Scientist: The target is a translation elongation factor EFTu-like domain-containing protein from unclassified Archaea.

Target sequence: MGEFLIQSPFADGDEMVLQGIVQSGTVYIGTRLKLIGVEAAVISIEQFNKKISSASQGMNVGLRIKRVKDAEHLSDKIVEF

Starting nanobody, numbered sequentially: QVQLQESGGGLVQPGGSLTLSCAASGYTDNVPLLGWFRQAPGKENEGVAAITRRTGFPTYADSVKGRFTISRDNAKDTVYLRMNSLKPEDTAIYYCASEVRDRERNKPQYYWGQGTQVTVSS

Structure prediction before any mutation:
């Protein structure tokens, strides 16, 4: 069980990147984020436009997912995984 | 606009130590990540270390883990790279970099310093 603070969502075609900070736990590729009304699987984890394999508590990363509706409501939200 | 200025490079013997500094200015609230990259002659640009500005959490390339330490001083807007147990293969131009993300831009922005040379040689 972990938590991720979303600071800024960015749209990228059919995908989007959730920029934020891991609050607890570790995120891996395939980790499912519990967004409002939907789950989203992490497609990639990014720093400086480079892919990394995981993100631990305290790391600032971009989590790439399939695009979800009303993404702007995710700003400043903590989501579980 | 974010501006980055590296310093602290130089010539050092194998096994020696150096500390690089990156003075940053022009920050807005949207500079969440700072890092060090390096480019050796004939090689691609390689990530060395990154630090989350808010939390201070570091990330390292495998090739430098245990030898290099990234840290920050938020009061001075400065990031440091302490390099110990230096090897000839650490010879490179070292660049400070900033990744800026905010919701009003449709993509991340990257800012780079001009670089500082580190040479590890007998």
């Amino acid at each position: 069980m972990g938590e991720f603070l979303i600071q800024s969502p960015f749209a990228d075609g059919d995908e989007m990147v959730l920029q934020g900070i891991v609050q607890s736990g570790t995120v891996y590729i395939g980790t499912r984020l519990k967004l409002i009304g939907v789950e989203a699987a992490v497609i990639s984890i990014e720093q400086f436009n480079k892919k990394i394999s995981s993100a631990s508590q305290g790391m600032n990363v971009g989590l790439r997912i399939k695009r979800v509706k009303d993404a702007e409501h995710l700003s400043d939200k903590i989501v579980e995984f | 606009q974010v501006q980055l200025q590296e310093s602290g490079g130089g010539l050092v013997q194998p096994g020696g130590s150096l500390t690089l500094s990156c003075a940053a200015s022009g920050y807005t609230d949207n500079v969440p990540l700072l890092g060090w990259f390096r480019q050796a002659p004939g090689k691609e640009n390689e990530g060395v270390a990154a630090i989350t500005r808010r939390t201070g959490f570091p990330t390292y390339a495998d090739s430098v883990k245990g030898r290099f330490t990234i840290s920050r001083d938020n009061a001075k807007d400065t990031v440091y790279l302490r390099m110990n147990s230096l090897k000839p293969e650490d010879t490179a131009i070292y660049y400070c970099a900033s990744e800026v993300r905010d919701r009003e831009r449709n993509k991340p922005q990257y800012y780079w310093g001009q670089g500082t040379q580190v040479t590890v040689s007998s």

Colleague: All structures here are computed, so every binding effect is a prediction rather than a measurement.

Scientist: The binder's L33 in CDR1 touches target Q47 and F48, while Y110 in CDR3 touches target F48 and N49. Do L33I and Y110L change binding at all?

Colleague: Not really, the pair is predicted to be neutral, so the starting design stays. I33 trades Q47 for target N60. L110 keeps the packing but loses a hydrogen bond to the N49 backbone.

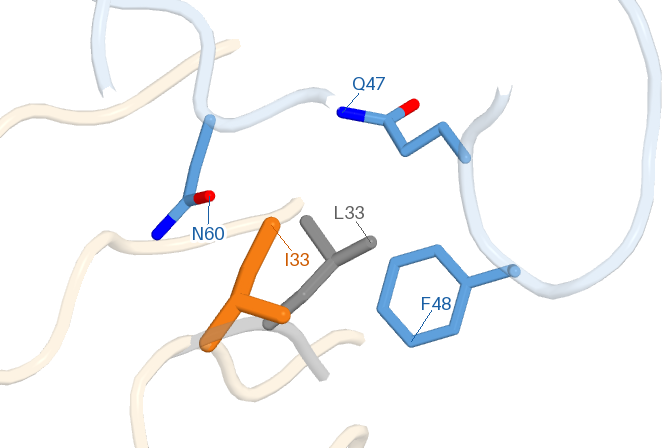
L33I beside target Q47, F48 and N60, with the old side chain gray, the new one orange and target residues blue. Each close-up shows one of several predicted models, with close polar atoms joined by dashes; only those that persist from model to model count as bonds in the text.

Scientist: The binder's P32 grazes target N60, and F57 in CDR2 lies against target Q57, G58 and M59. Would P32I with F57Y make a poorer binder?

Colleague: No, a better one by prediction, and both carry forward. I32 packs against target Q19 and N60, while Y57 keeps G58 and M59. Fuller packing may help, though neither mutation is isolated.

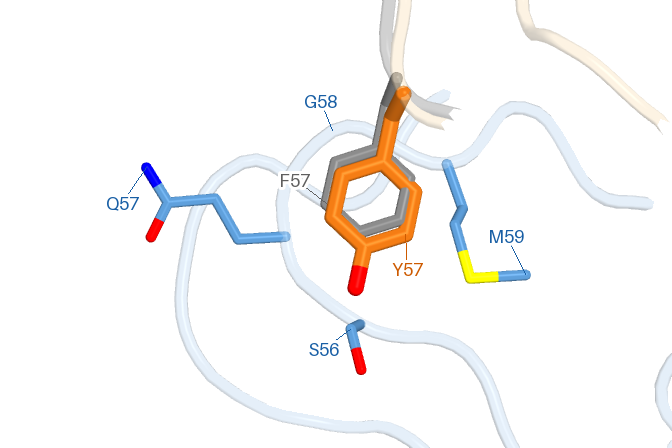
F57Y beside target S56, Q57, G58 and M59.

Scientist: The binder's G35 skims target F48, and Y57 covers target G58 and M59. Is the G35I, Y57W variant stronger?

Colleague: No, it is predicted to be far weaker and is dropped. No reliable pose emerges, so crowding near F48 is only a guess.

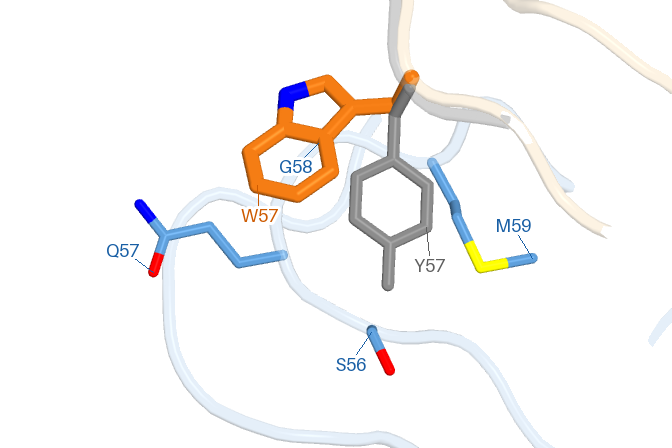
Y57W overlaid on the earlier pose, beside target S56 through M59.

Scientist: The binder's I32 meets target Q19 and N60, and T55 meets target I21 and bonds to the G58 backbone. Would I32H with T55N be a gain or a loss?

Colleague: A large predicted loss, so neither stays. The binder cannot be placed confidently, leaving the cause open.

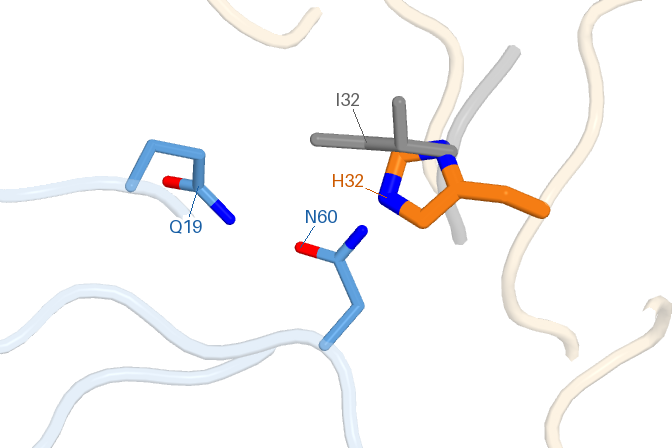
I32H beside target Q19 and N60.

Scientist: The binder's L33 touches target Q47, F48 and N60, and P108 in CDR3 touches target F10. Do L33N and P108L affect binding?

Colleague: Yes, they greatly strengthen predicted binding, and both are kept. N33 retains Q47 and F48 and hydrogen-bonds to the N60 backbone, while L108 spans target F10 and Q19. An amide suits a polar backbone and leucine suits an aromatic ring, so either could contribute.

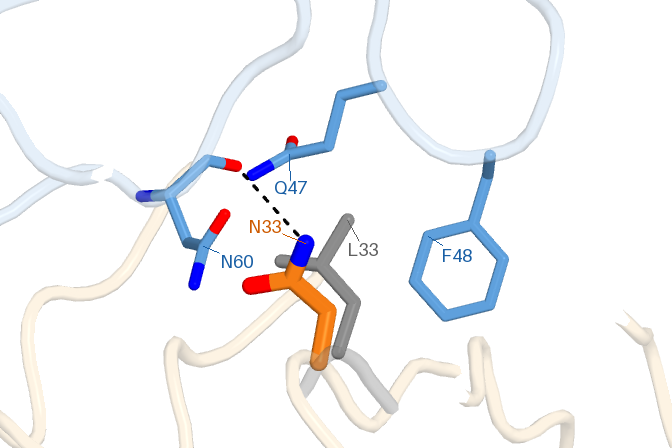
L33N beside target Q47, F48 and N60.

Scientist: In CDR3, R101 hydrogen-bonds to target S8, R103 has no steady partner, and N106 rests on target F10. Suppose R101A, R103Y and N106R are present. Is binding poorer?

Colleague: No, it is modelled as about equal, and none is adopted. A101 and R106 only brush F10, while Y103 packs against S8. Opposing effects may cancel.

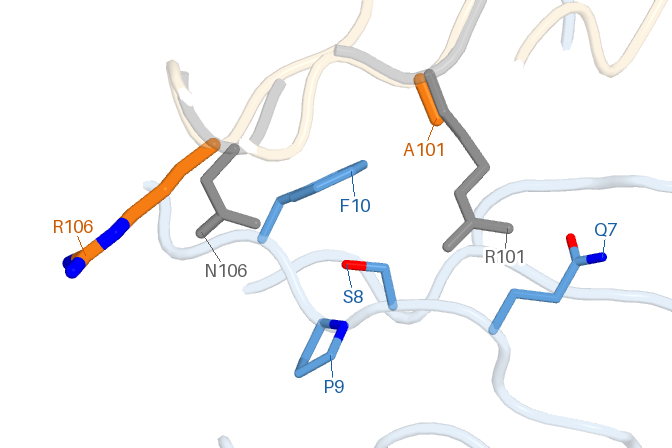
N106R and R101A beside target Q7, S8, P9 and F10.

Scientist: The binder's N106 and L108 both touch target F10, and L108 also reaches target Q19. Is the N106E, L108G variant stronger?

Colleague: No, it is predicted to be much weaker and is discarded. E106 only grazes target F10 and A11, and G108 makes no steady contact. Uncovering F10 and loosening the loop are plausible causes.

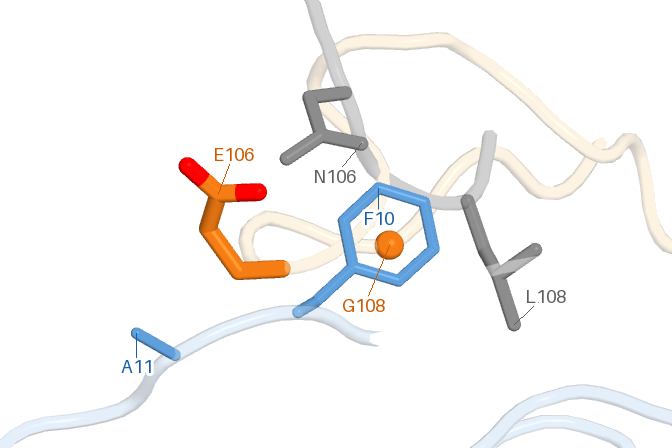
N106E and L108G beside target F10 and A11, with the old binder overlaid on the new pose.

Scientist: Would R101A alone, removing that arginine's bond to target S8, be a gain or a loss?

Colleague: A predicted gain, giving the best design so far. A101 makes little contact, but binder R103 now hydrogen-bonds to target S8 and the Q7 backbone. Removing one arginine may make room for the other.

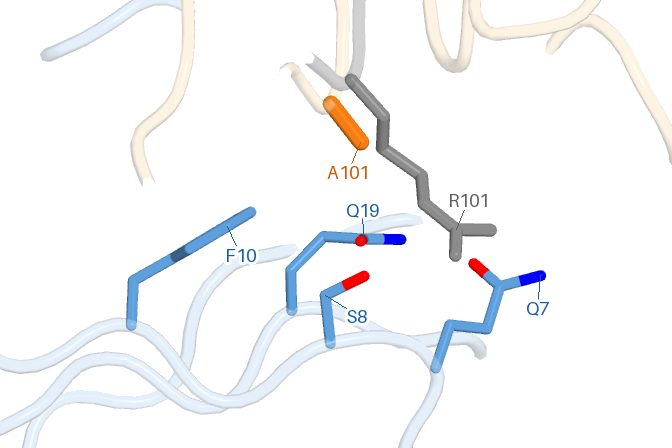
R101A beside target Q7, S8, F10 and Q19.

Scientist: With binder R103 now bonded to target Q7 and S8, does R103Y do anything?

Colleague: Yes, it weakens predicted binding, so arginine stays. Y103 lies against target S8 and F10 without those hydrogen bonds, and packing apparently cannot replace them.

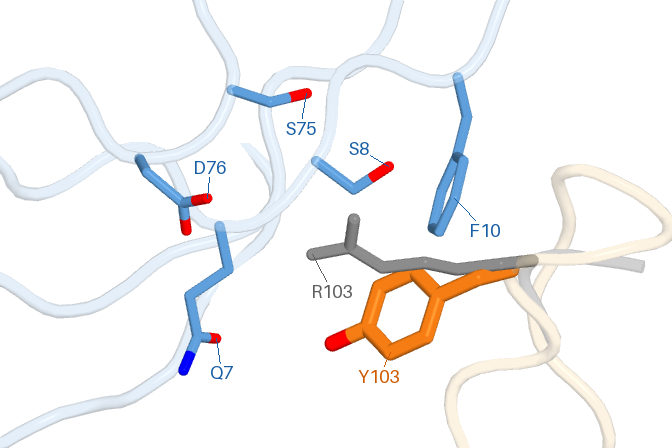
R103Y beside target Q7, S8, F10, S75 and D76.

Scientist: The binder's N33 and T52 bond to the target backbone at N60, and T55 does so at G58. Would N33S, T52L and T55I make a poorer binder?

Colleague: Yes, far poorer by prediction, and they are dropped. There is no dependable pose, but losing both CDR2 hydroxyls could leave that backbone without partners.

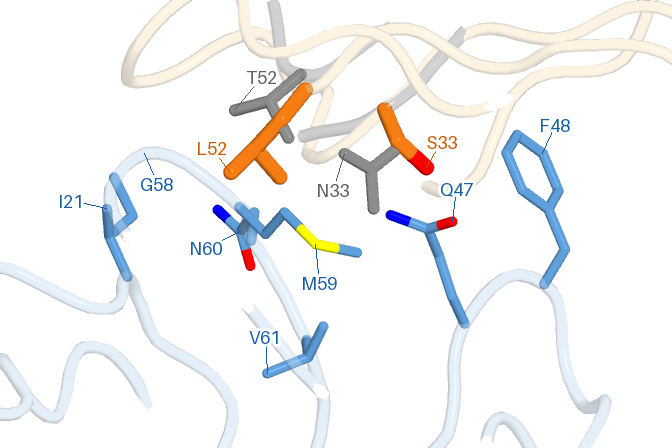
T52L and N33S overlaid on the earlier pose, near target Q47, F48, G58 and N60.

Scientist: The binder's I32 touches target Q19 and N60, L34 grazes target F48, and Y57 lines target S56 through M59. Is the I32N, L34F, Y57W variant stronger?

Colleague: No, it is computed to be weaker and is set aside. N32 loses Q19, W57 loses Q57, and F34 adds no packing. Binder F37 and Y110 also lose packing, so the cost may be spread out.

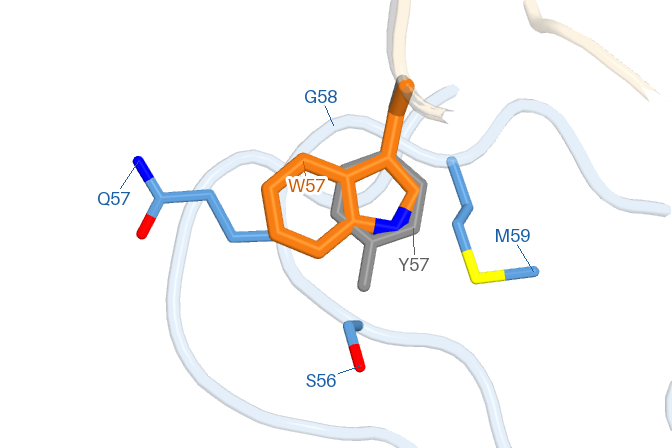
Y57W beside target S56, Q57, G58 and M59.

Scientist: The binder's T52 packs against target N60 and bonds to its backbone. Is T52A a gain or a loss?

Colleague: A predicted loss, so threonine stays. A52 only skims target G58 and N60. This single mutation suggests that threonine's hydroxyl, its packing or both matter.

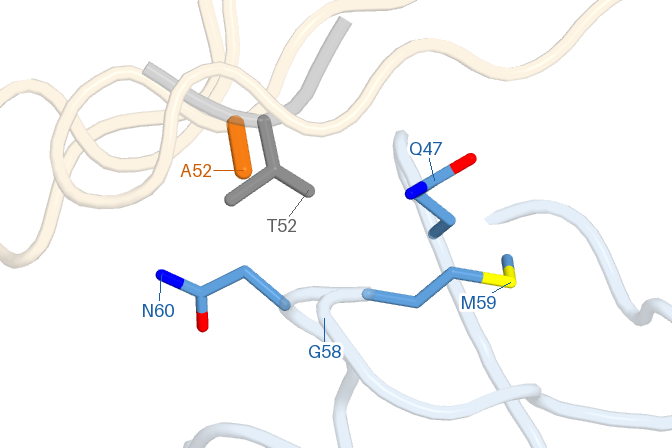
T52A beside target Q47, G58, M59 and N60.

Scientist: In CDR3, A97 sits against target F48, and A101 lightly touches target S8, F10 and Q19. Do A97H and A101S alter binding?

Colleague: Yes, predicted binding falls sharply, and both alanines stay. The binder takes a different pose, with H97 bonding to target N49 and S101 against F10. Histidine may be too bulky beside F48.

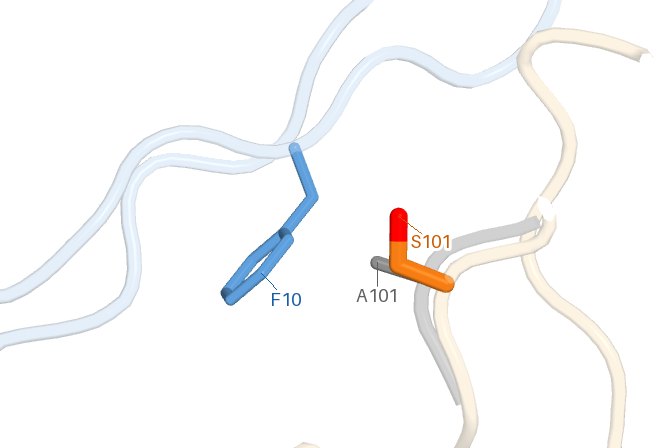
A101S beside target F10, with the old binder overlaid on the new pose.

Scientist: A50 in CDR2 contacts target F48, and binder N106 brushes target P9, F10 and A11. Suppose we add A50E and N106D. Is the binder poorer?

Colleague: Yes, much poorer in the prediction, so neither is kept. E50 hydrogen-bonds to target N60, and D106 forms a salt bridge with target R67, but the pose shifts and binder N33 loses its backbone bond. A charge beside F48 may disturb the fit.

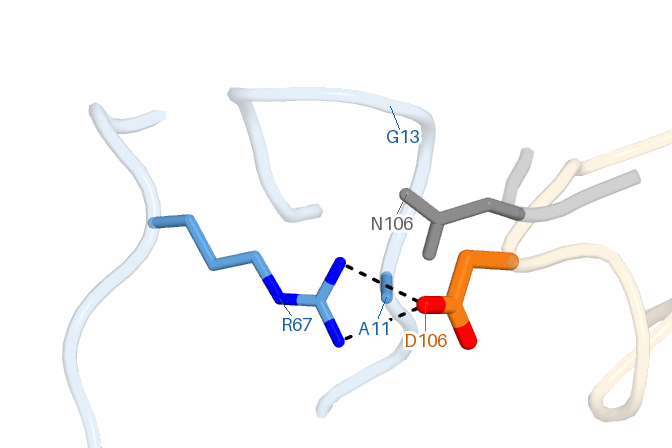
N106D beside target A11, G13 and R67, with the old binder overlaid on the new pose.

Scientist: The binder's I32 meets target Q19 and N60, R54 meets target I21, and K107 grazes target F10. Is the I32V, R54A, K107R variant stronger?

Colleague: Yes, it is predicted to be stronger and becomes the best design so far. V32 keeps only N60, and A54 and R107 make scant contact. However, binder A101 gains packing with F10 and L108 with Q19, so the benefit may be indirect.

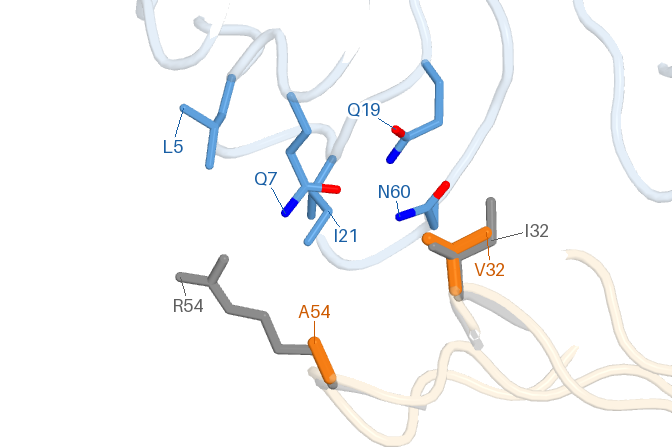
I32V and R54A beside target L5, Q7, Q19, I21 and N60.

Scientist: The binder's G35 skims target F48, while Y110 packs there and bonds to the target's N49 backbone. Would G35W with Y110K be a gain or a loss?

Colleague: A large predicted loss, and both are rejected. No trustworthy pose results, though tryptophan may not fit where glycine sits.

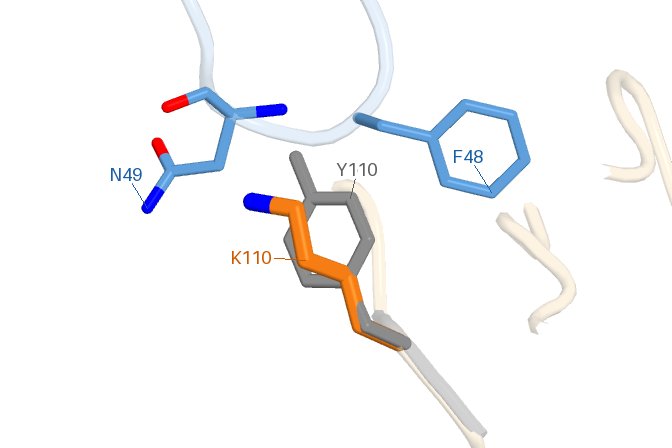
Y110K overlaid on the earlier pose, beside target F48 and N49.

Scientist: At those same positions beside target F48 and N49, do G35A and Y110H change anything?

Colleague: Not really, predicted binding is similar, so the design is unchanged. A35 packs against F48, and H110 keeps both neighbours without the hydrogen bond. As with Y110L, that bond looks dispensable.

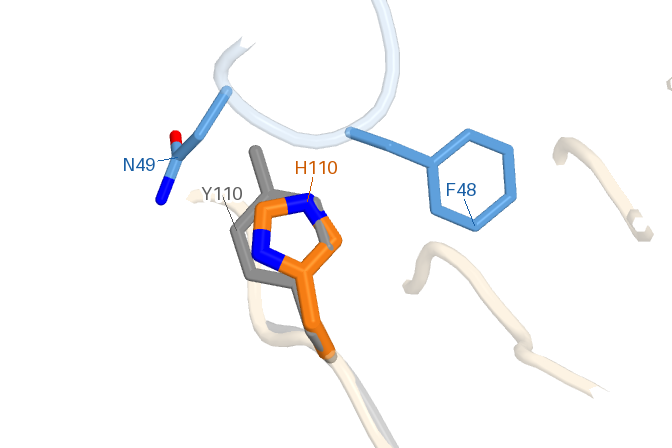
Y110H beside target F48 and N49.

Scientist: The binder's V32 touches target N60, G35 skims target F48, and N106 brushes target P9 through A11. Would V32R, G35L and N106Q make binding poorer?

Colleague: Yes, far poorer as modelled, and none stays. R32 hydrogen-bonds to target Q7, Q19, N60 and V61, and Q106 to target A11. But L35 presses against F48 while binder N33 loses its packing there, again suggesting crowding.

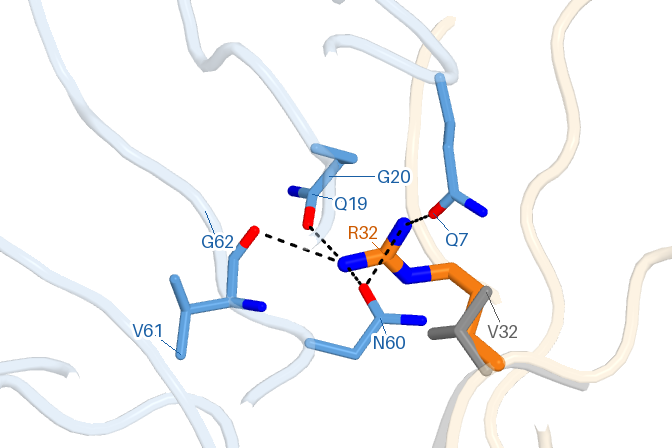
V32R beside target Q7, Q19, N60 and V61.

Scientist: In CDR3, S98 grazes target F48, and L108 covers target F10 and Q19. Is the S98D, L108R variant stronger?

Colleague: No, it is expected to bind about as well and is not adopted. D98 remains peripheral. R108 packs against target F10 and V17 and forms a salt bridge with target E46, perhaps offset by repulsion from target R64.

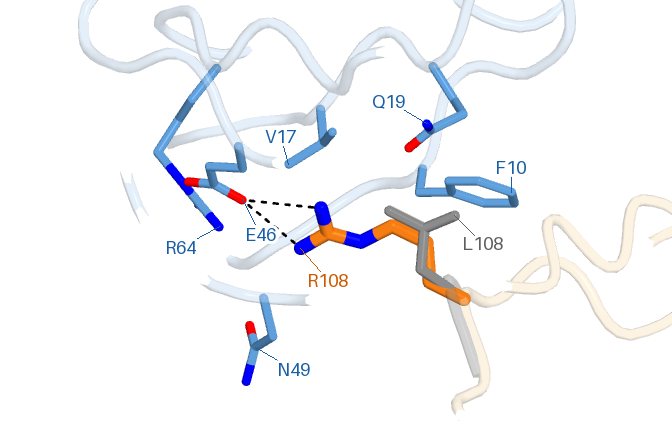
L108R beside target F10, V17, E46 and R64.

Scientist: Which design is best overall?

Colleague: The one carrying P32V, L33N, R54A, F57Y, R101A, K107R and P108L, which is predicted to bind far better than the start.

Final sequence: QVQLQESGGGLVQPGGSLTLSCAASGYTDNVVNLGWFRQAPGKENEGVAAITRATGYPTYADSVKGRFTISRDNAKDTVYLRMNSLKPEDTAIYYCASEVADRERNRLQYYWGQGTQVTVSS

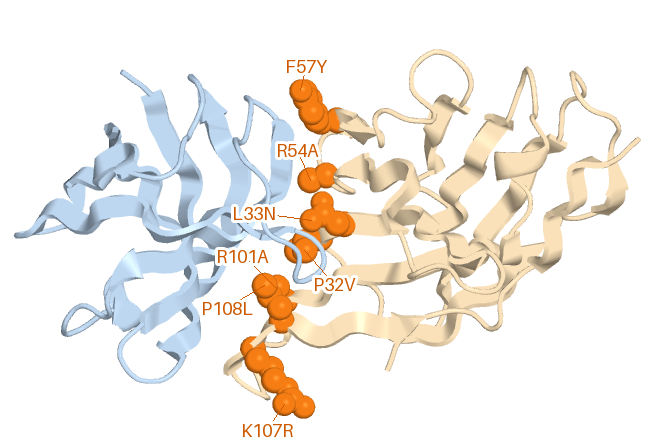
The final complex, with the target pale blue, the binder pale orange and side chains that differ from the start as orange spheres.

Scientist: What does this target want from a binder?

Colleague: The predictions favor surrounding target F48 with binder F37, E99 and Y110, while keeping positions 35, 50 and 97 small. Along the target backbone at G58 and N60, they favor short hydrogen-bonding side chains, namely binder N33, T52 and T55, flanked by a branched hydrophobic residue at 32 and tyrosine at 57.

Around target F10, they favor alanine at binder position 101 and a side chain long enough to pack at 108. Binder R103 supplies hydrogen bonds to target Q7 and S8 and a salt bridge to target D76.

They disfavor variants that put bulk or charge at the small positions beside F48, strip the CDR2 hydroxyls or uncover F10. Extra hydrogen bonds and salt bridges do not appear to compensate for disturbing that fit.